The target is a bacterial endonuclease, or possibly one domain of it, and the binder is an antibody Fv. The site comprises a helix, the loop and strand that follow it, and a loop near the N-terminus.

Target sequence: MPFHVYILRSESTNRFYIGQTQDLEERLVYHNANYSKSLRNRGPWHLVYKQGYSTRVEAVRRERQIKSWKDRDMIERLVRASR

Starting antibody: VH: EVQLVESGGGLVRPGRSLRLSCTVSGFTSSINDISWVRQAPGKGLEWISFIMFSRNIRTKEYAASVKGRFTISRDDSKNIAYLQMNSLKTEDTAVYYCTRESYLIRRGVVIISMDVWGQGTTVTVSS VL: DIQMTQSPSSLSASVGDRVTITCRTSQDIFRSLAWYQQKPGKAPKLLIFDASRLQTGVPSRFSGSGSGTVFTLTISSLQPEDFAAYYCQQNFNPKRTFGQGTRLEIK

All structures and effects on binding described here come from a prediction model, not from laboratory experiments. Antibody residues carry H: or L: for the heavy or light chain and are numbered sequentially along each; target residues have no prefix. Each variant is compared with the parent, the best design up to that point.

## Arginine in CDR-H2

What does H:R55F do to the starting design?

It is predicted to impair binding, and the parent stays. H:Arg55 forms a salt bridge with Asp23 and a backbone hydrogen bond to Glu26. Phenylalanine cannot pair with an acid, which may matter, but the variant's placement is too uncertain to describe new contacts.

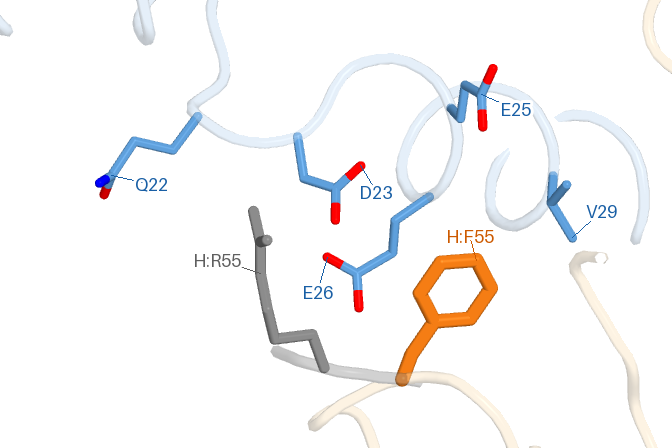
H:R55F near Asp23 and Glu26, with the old side chain gray, the new one orange and target residues blue. Dashes in these pictures mark polar contacts in a single prediction; some don't hold up in repeat predictions, and the text doesn't count them.

## Methionine to phenylalanine

How does H:M52F fare in CDR-H2?

The modelled interaction gets stronger, so this becomes the parent. Both side chains lie against Val29, Tyr30 and Tyr35, but a rigid ring probably fits this partly aromatic surface better. Elsewhere, H:Glu101 gains a hydrogen bond to Tyr35, and L:Arg96 gains one to the Ala33 backbone.

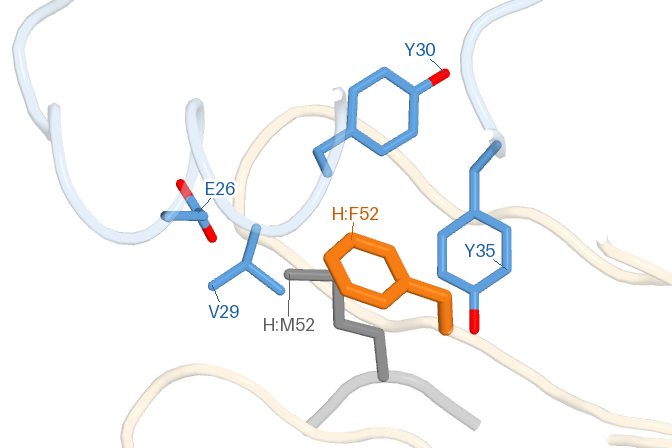
H:M52F beside Val29, Tyr30 and Tyr35.

## Two heavy-chain loops

What follows from combining H:F50N in CDR-H2 with H:I112F in CDR-H3?

The pair is predicted to improve binding and is kept. H:Asn50 hydrogen-bonds to Tyr35, where phenylalanine only packed. H:Phe112 covers Val29, Asn32 and Ala33, whereas isoleucine reached just Ala33. Either change could account for the gain.

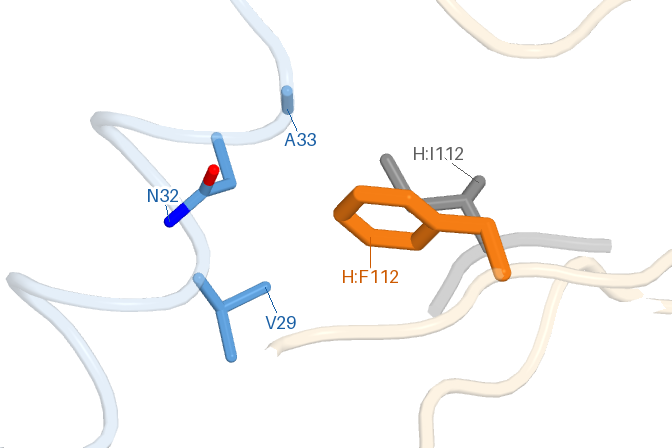
H:I112F with Val29, Asn32 and Ala33.

## Two tryptophans

What happens with H:I105W in CDR-H3 and L:F30W in CDR-L1?

The modelled interaction gets much weaker, and both are dropped. In the parent, H:Ile105 rests on Glu25 and Leu28, and L:Phe30 on Glu11, Ser12 and Pro44. The variant yields no reliable arrangement of the complex. Tryptophan may be too bulky at one or both positions.

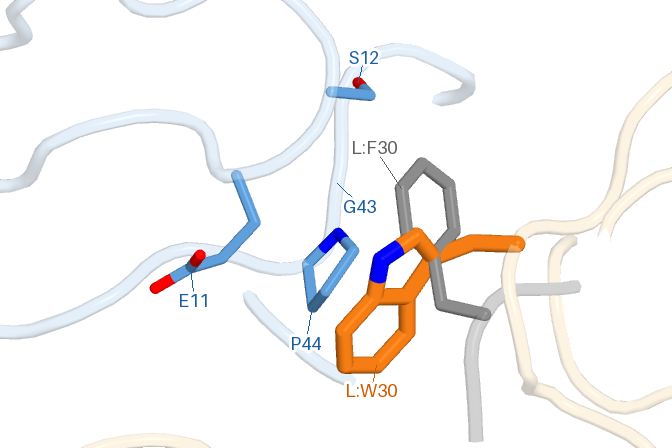
L:F30W near Glu11, Ser12 and Pro44.

## Asparagine to serine

Does H:N56S in CDR-H2 make a difference?

Predicted binding is about the same, so the parent stands. Serine gives up asparagine's packing against Glu26 but keeps both hydrogen bonds to it, suggesting that a small donor is enough.

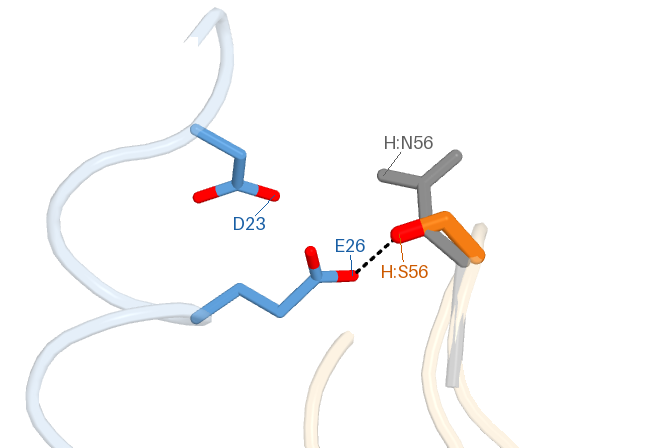
H:N56S beside Asp23 and Glu26.

## Proline in CDR-L3

What is the effect of L:P94A?

It strengthens the modelled interaction and is carried forward. Proline touches Asn34 and Tyr35, while alanine packs against Tyr35 alone, so these contacts do not explain the gain. One possibility is that alanine's backbone NH, which proline lacks, suits the neighboring target backbone.

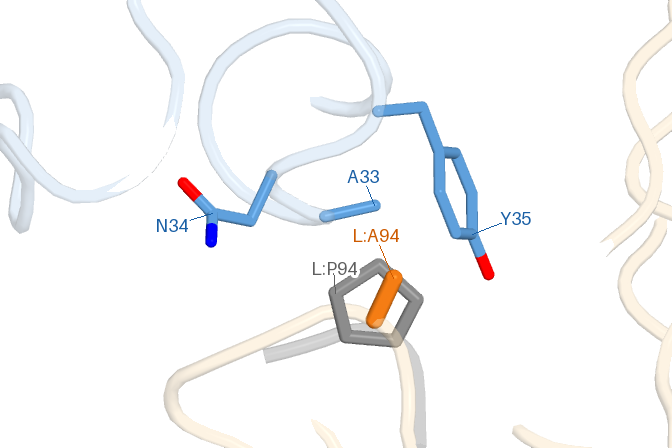
L:P94A with Ala33, Asn34 and Tyr35.

## Isoleucine to arginine

How does the helix receive H:I57R in CDR-H2?

Binding is predicted to suffer, and isoleucine stays. Arginine retains the packing on Glu26 and Tyr30 and adds a salt bridge to Glu26, but it also approaches the positive Arg27. Meanwhile, H:Arg55 and H:Asn56 lose backbone hydrogen bonds to Glu26. Repulsion and a disturbed loop may outweigh the new ion pair.

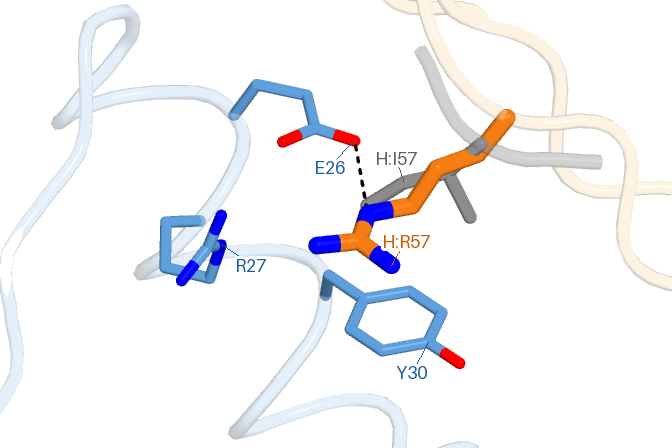
H:I57R among Glu26, Arg27 and Tyr30.

## Acid to amide

What does H:D33N do in CDR-H1?

The modelled interaction is essentially unchanged, and the replacement is not kept. Aspartate and asparagine both hydrogen-bond to Tyr35, so the negative charge appears dispensable.

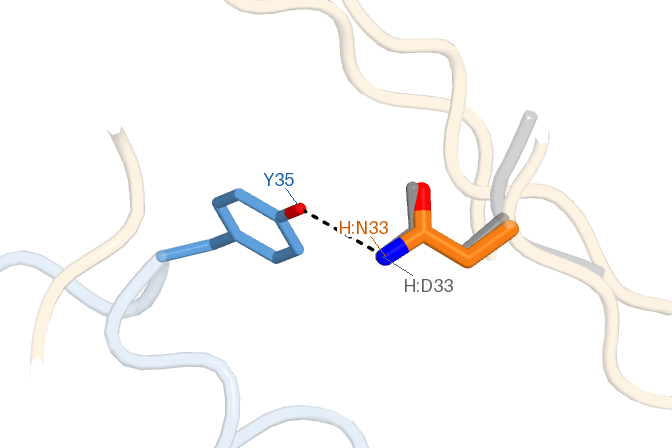
H:D33N next to Tyr35.

## Revisiting position 50

What if H:N50F restores the original ring?

The modelled interaction gets weaker, so asparagine remains. Phenylalanine trades the hydrogen bond to Tyr35 for packing, and the framework residue H:Glu61 loses its contact with that tyrosine. Made alone, this reversal shows that the model prefers asparagine here, probably for its smaller, polar side chain.

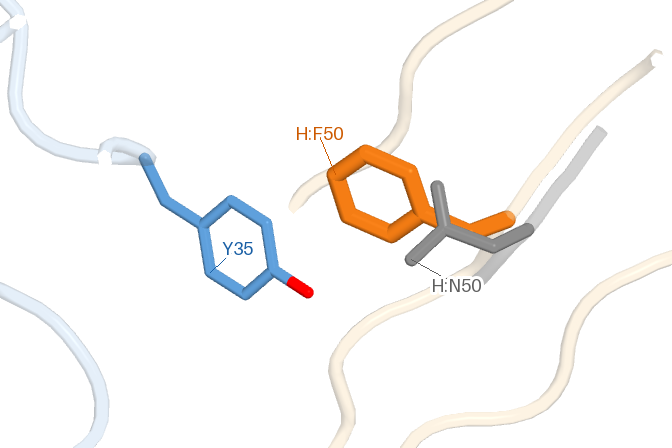
H:N50F against Tyr35.

## Three loops at once

How do H:F53Y, H:N56S, H:V109T and L:S32R act together?

They are predicted to improve binding, and all four enter the parent. In CDR-H3, H:Thr109 keeps valine's contact with His46, while its hydroxyl allows hydrogen bonds to Asn32 and the Trp45 backbone. In CDR-L1, L:Arg32 reaches Pro44, where serine had no lasting contact. H:Ser56 again bonds to Glu26, and neither ring at heavy position 53 consistently touches the target. The new contacts are plausible contributors, but none is isolated.

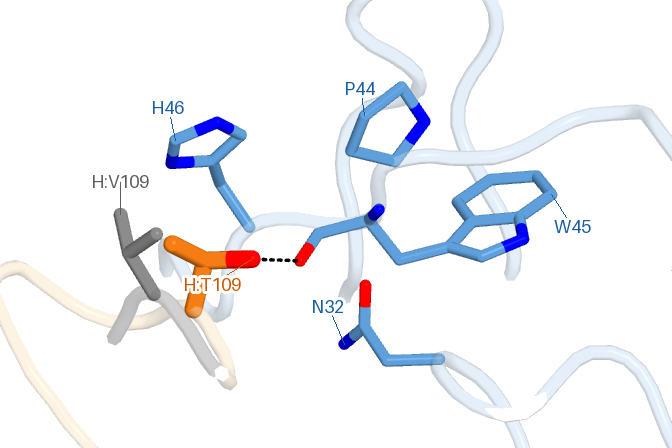
H:V109T with Asn32, Trp45 and His46.

## Replacements across both chains

What comes of H:D33I, H:V110Q, L:F92I and L:R96V?

Predicted binding falls sharply, and the set is discarded. H:Ile33 loses aspartate's hydrogen bond to Tyr35. In CDR-H3, H:Gln110 bonds to Asn32 but puts a polar group beside the nonpolar Leu28 and Val29, which valine also contacts. In CDR-L3, L:Ile92 keeps Pro44 but loses the ring's packing on Asn41 and Gly43, and L:Val96 gives up arginine's bond to the Ala33 backbone. This variant cannot separate their effects.

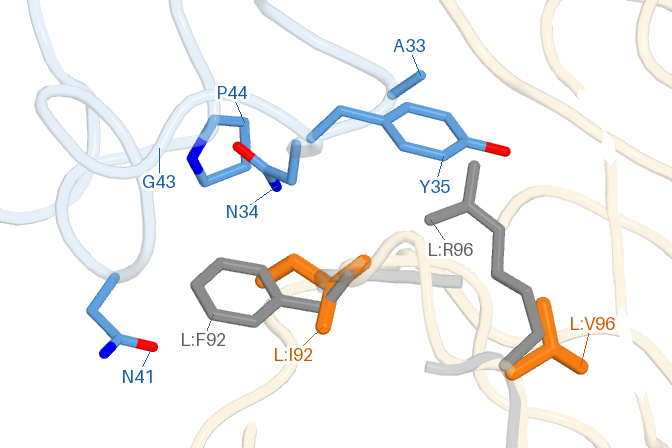
L:F92I and L:R96V near Ala33, Asn41, Gly43 and Pro44.

## One larger, one smaller

How does H:I57W paired with L:R32V compare?

The pair weakens the modelled interaction and is left behind. Tryptophan adds Arg27 to isoleucine's contacts with Glu26 and Tyr30, but valine only grazes Pro44, where arginine packed. H:Thr109 also loses its hydrogen bond to Asn32. The cost could lie in the added bulk, the shortened reach or both.

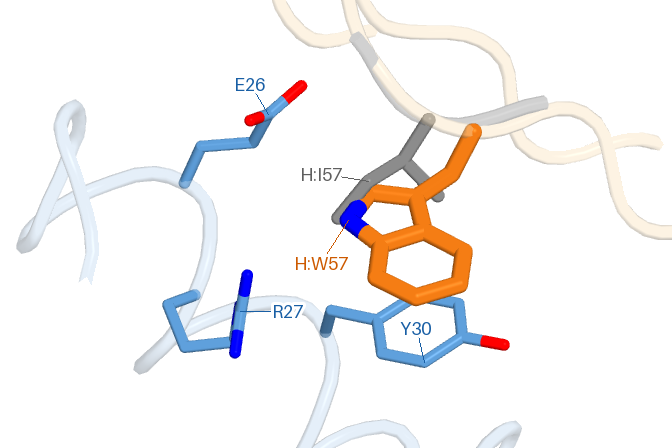
H:I57W with Glu26, Arg27 and Tyr30.

## Revisiting position 33

What does H:D33I do by itself?

Alone, it is predicted to improve binding, giving a new parent. Isoleucine hardly reaches Tyr35, to which aspartate was hydrogen-bonded. However, H:Phe52 gains a backbone hydrogen bond with Tyr35, and H:Thr59 now bonds to and packs on Tyr30. Since asparagine made no difference, the benefit may come from a nonpolar side chain letting its neighbors settle, rather than from removing charge. The earlier setback therefore probably involved the accompanying replacements.

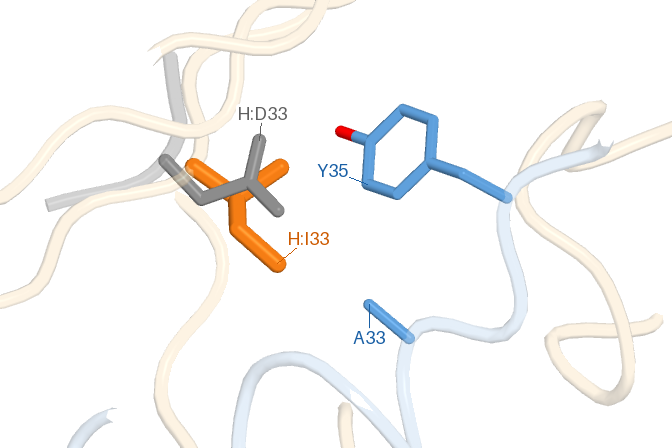
H:D33I near Ala33 and Tyr35.

## Neighbors in CDR-L3

What results from L:F92Y with L:N93D?

Predicted binding holds about level, and the parent is retained. Tyrosine keeps phenylalanine's contacts and adds hydrogen bonds to the Asn41 and Gly43 backbone. Aspartate forms a salt bridge with Arg40, where asparagine only brushed the target. Yet H:Thr59 loses Tyr30 and H:Glu61 loses its bond to Ser36, so gains and losses may cancel.

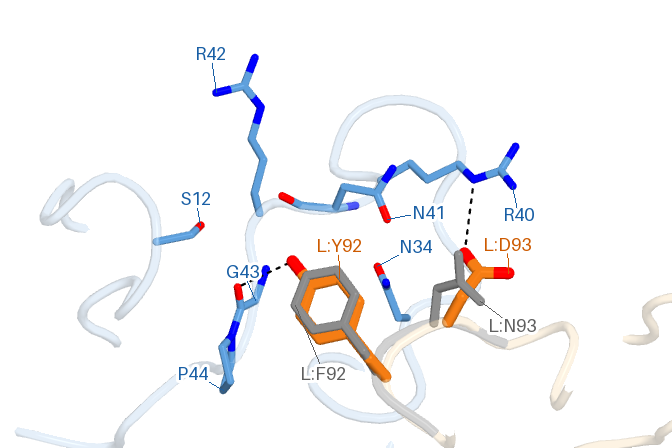
L:F92Y and L:N93D with Arg40, Asn41, Gly43 and Pro44.

## Isoleucine to histidine

Does H:I51H in CDR-H2 matter?

The modelled interaction stays much the same, and isoleucine remains. Both residues make only glancing contact with Tyr35, which probably leaves their chemistry little influence.

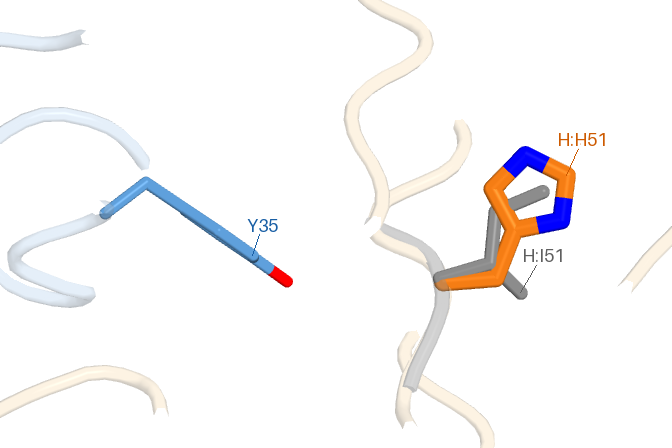
H:I51H near Tyr35.

## Two serines

What is the outcome of H:S54D with H:S56G?

They are predicted to impair binding, and neither is adopted. Both serines hydrogen-bond to Glu26. Aspartate instead sets a negative charge beside that acid, while glycine makes no lasting contact. H:Ile57 also comes away from Glu26 and Tyr30, suggesting that the loop loses its anchorage.

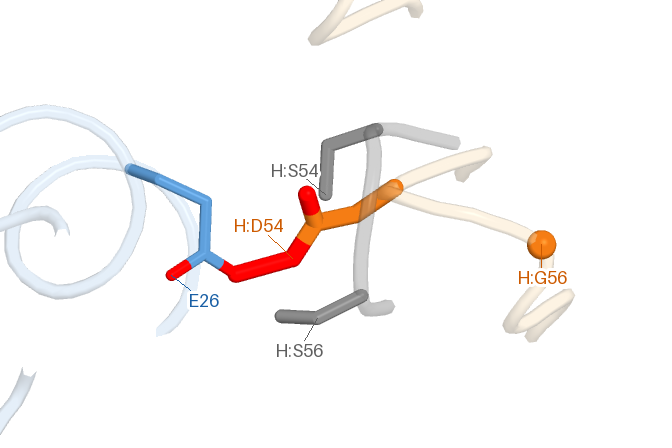
H:S54D and H:S56G beside Glu26.

## What the target wants

The best design carries H:D33I, H:F50N, H:M52F, H:F53Y, H:N56S, H:V109T, H:I112F, L:S32R and L:P94A. It is predicted to bind far better than the starting antibody, with a confidently modelled interface.

Final antibody: VH: EVQLVESGGGLVRPGRSLRLSCTVSGFTSSINIISWVRQAPGKGLEWISNIFYSRSIRTKEYAASVKGRFTISRDDSKNIAYLQMNSLKTEDTAVYYCTRESYLIRRGTVIFSMDVWGQGTTVTVSS VL: DIQMTQSPSSLSASVGDRVTITCRTSQDIFRRLAWYQQKPGKAPKLLIFDASRLQTGVPSRFSGSGSGTVFTLTISSLQPEDFAAYYCQQNFNAKRTFGQGTRLEIK

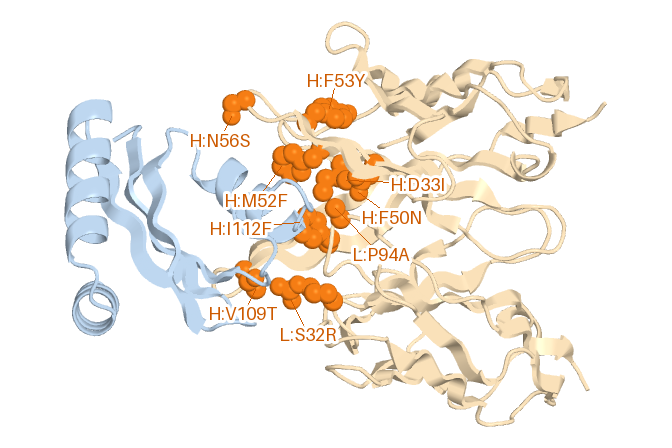
The final complex, with the target pale blue, the binder pale orange and side chains that differ from the start as orange spheres.

The predictions favor nonpolar cover for the helix: H:Phe52 over Val29, Tyr30 and Ala33, supported by H:Ile57, H:Val110 and H:Phe112. Glu26 suits small hydrogen-bond donors at heavy positions 54 and 56. Around Tyr35, the preferred residues are polar H:Asn50, nonpolar H:Ile33 and small L:Ala94.

At the strand, the favored design pairs the H:Gly108 backbone with Leu47 and bonds H:Thr109 to the Trp45 backbone. L:Phe30, L:Arg32 and L:Phe92 gather around Pro44, although these residues were only changed in combinations.

The predictions disfavor phenylalanine at heavy positions 50 and 55, and arginine at 57, next to Arg27. With less certainty, they also argue against an acid facing Glu26 and against tryptophan at heavy 57 and 105 or light 30. An added hydrogen bond or salt bridge offers no assured gain when established contacts are lost alongside it.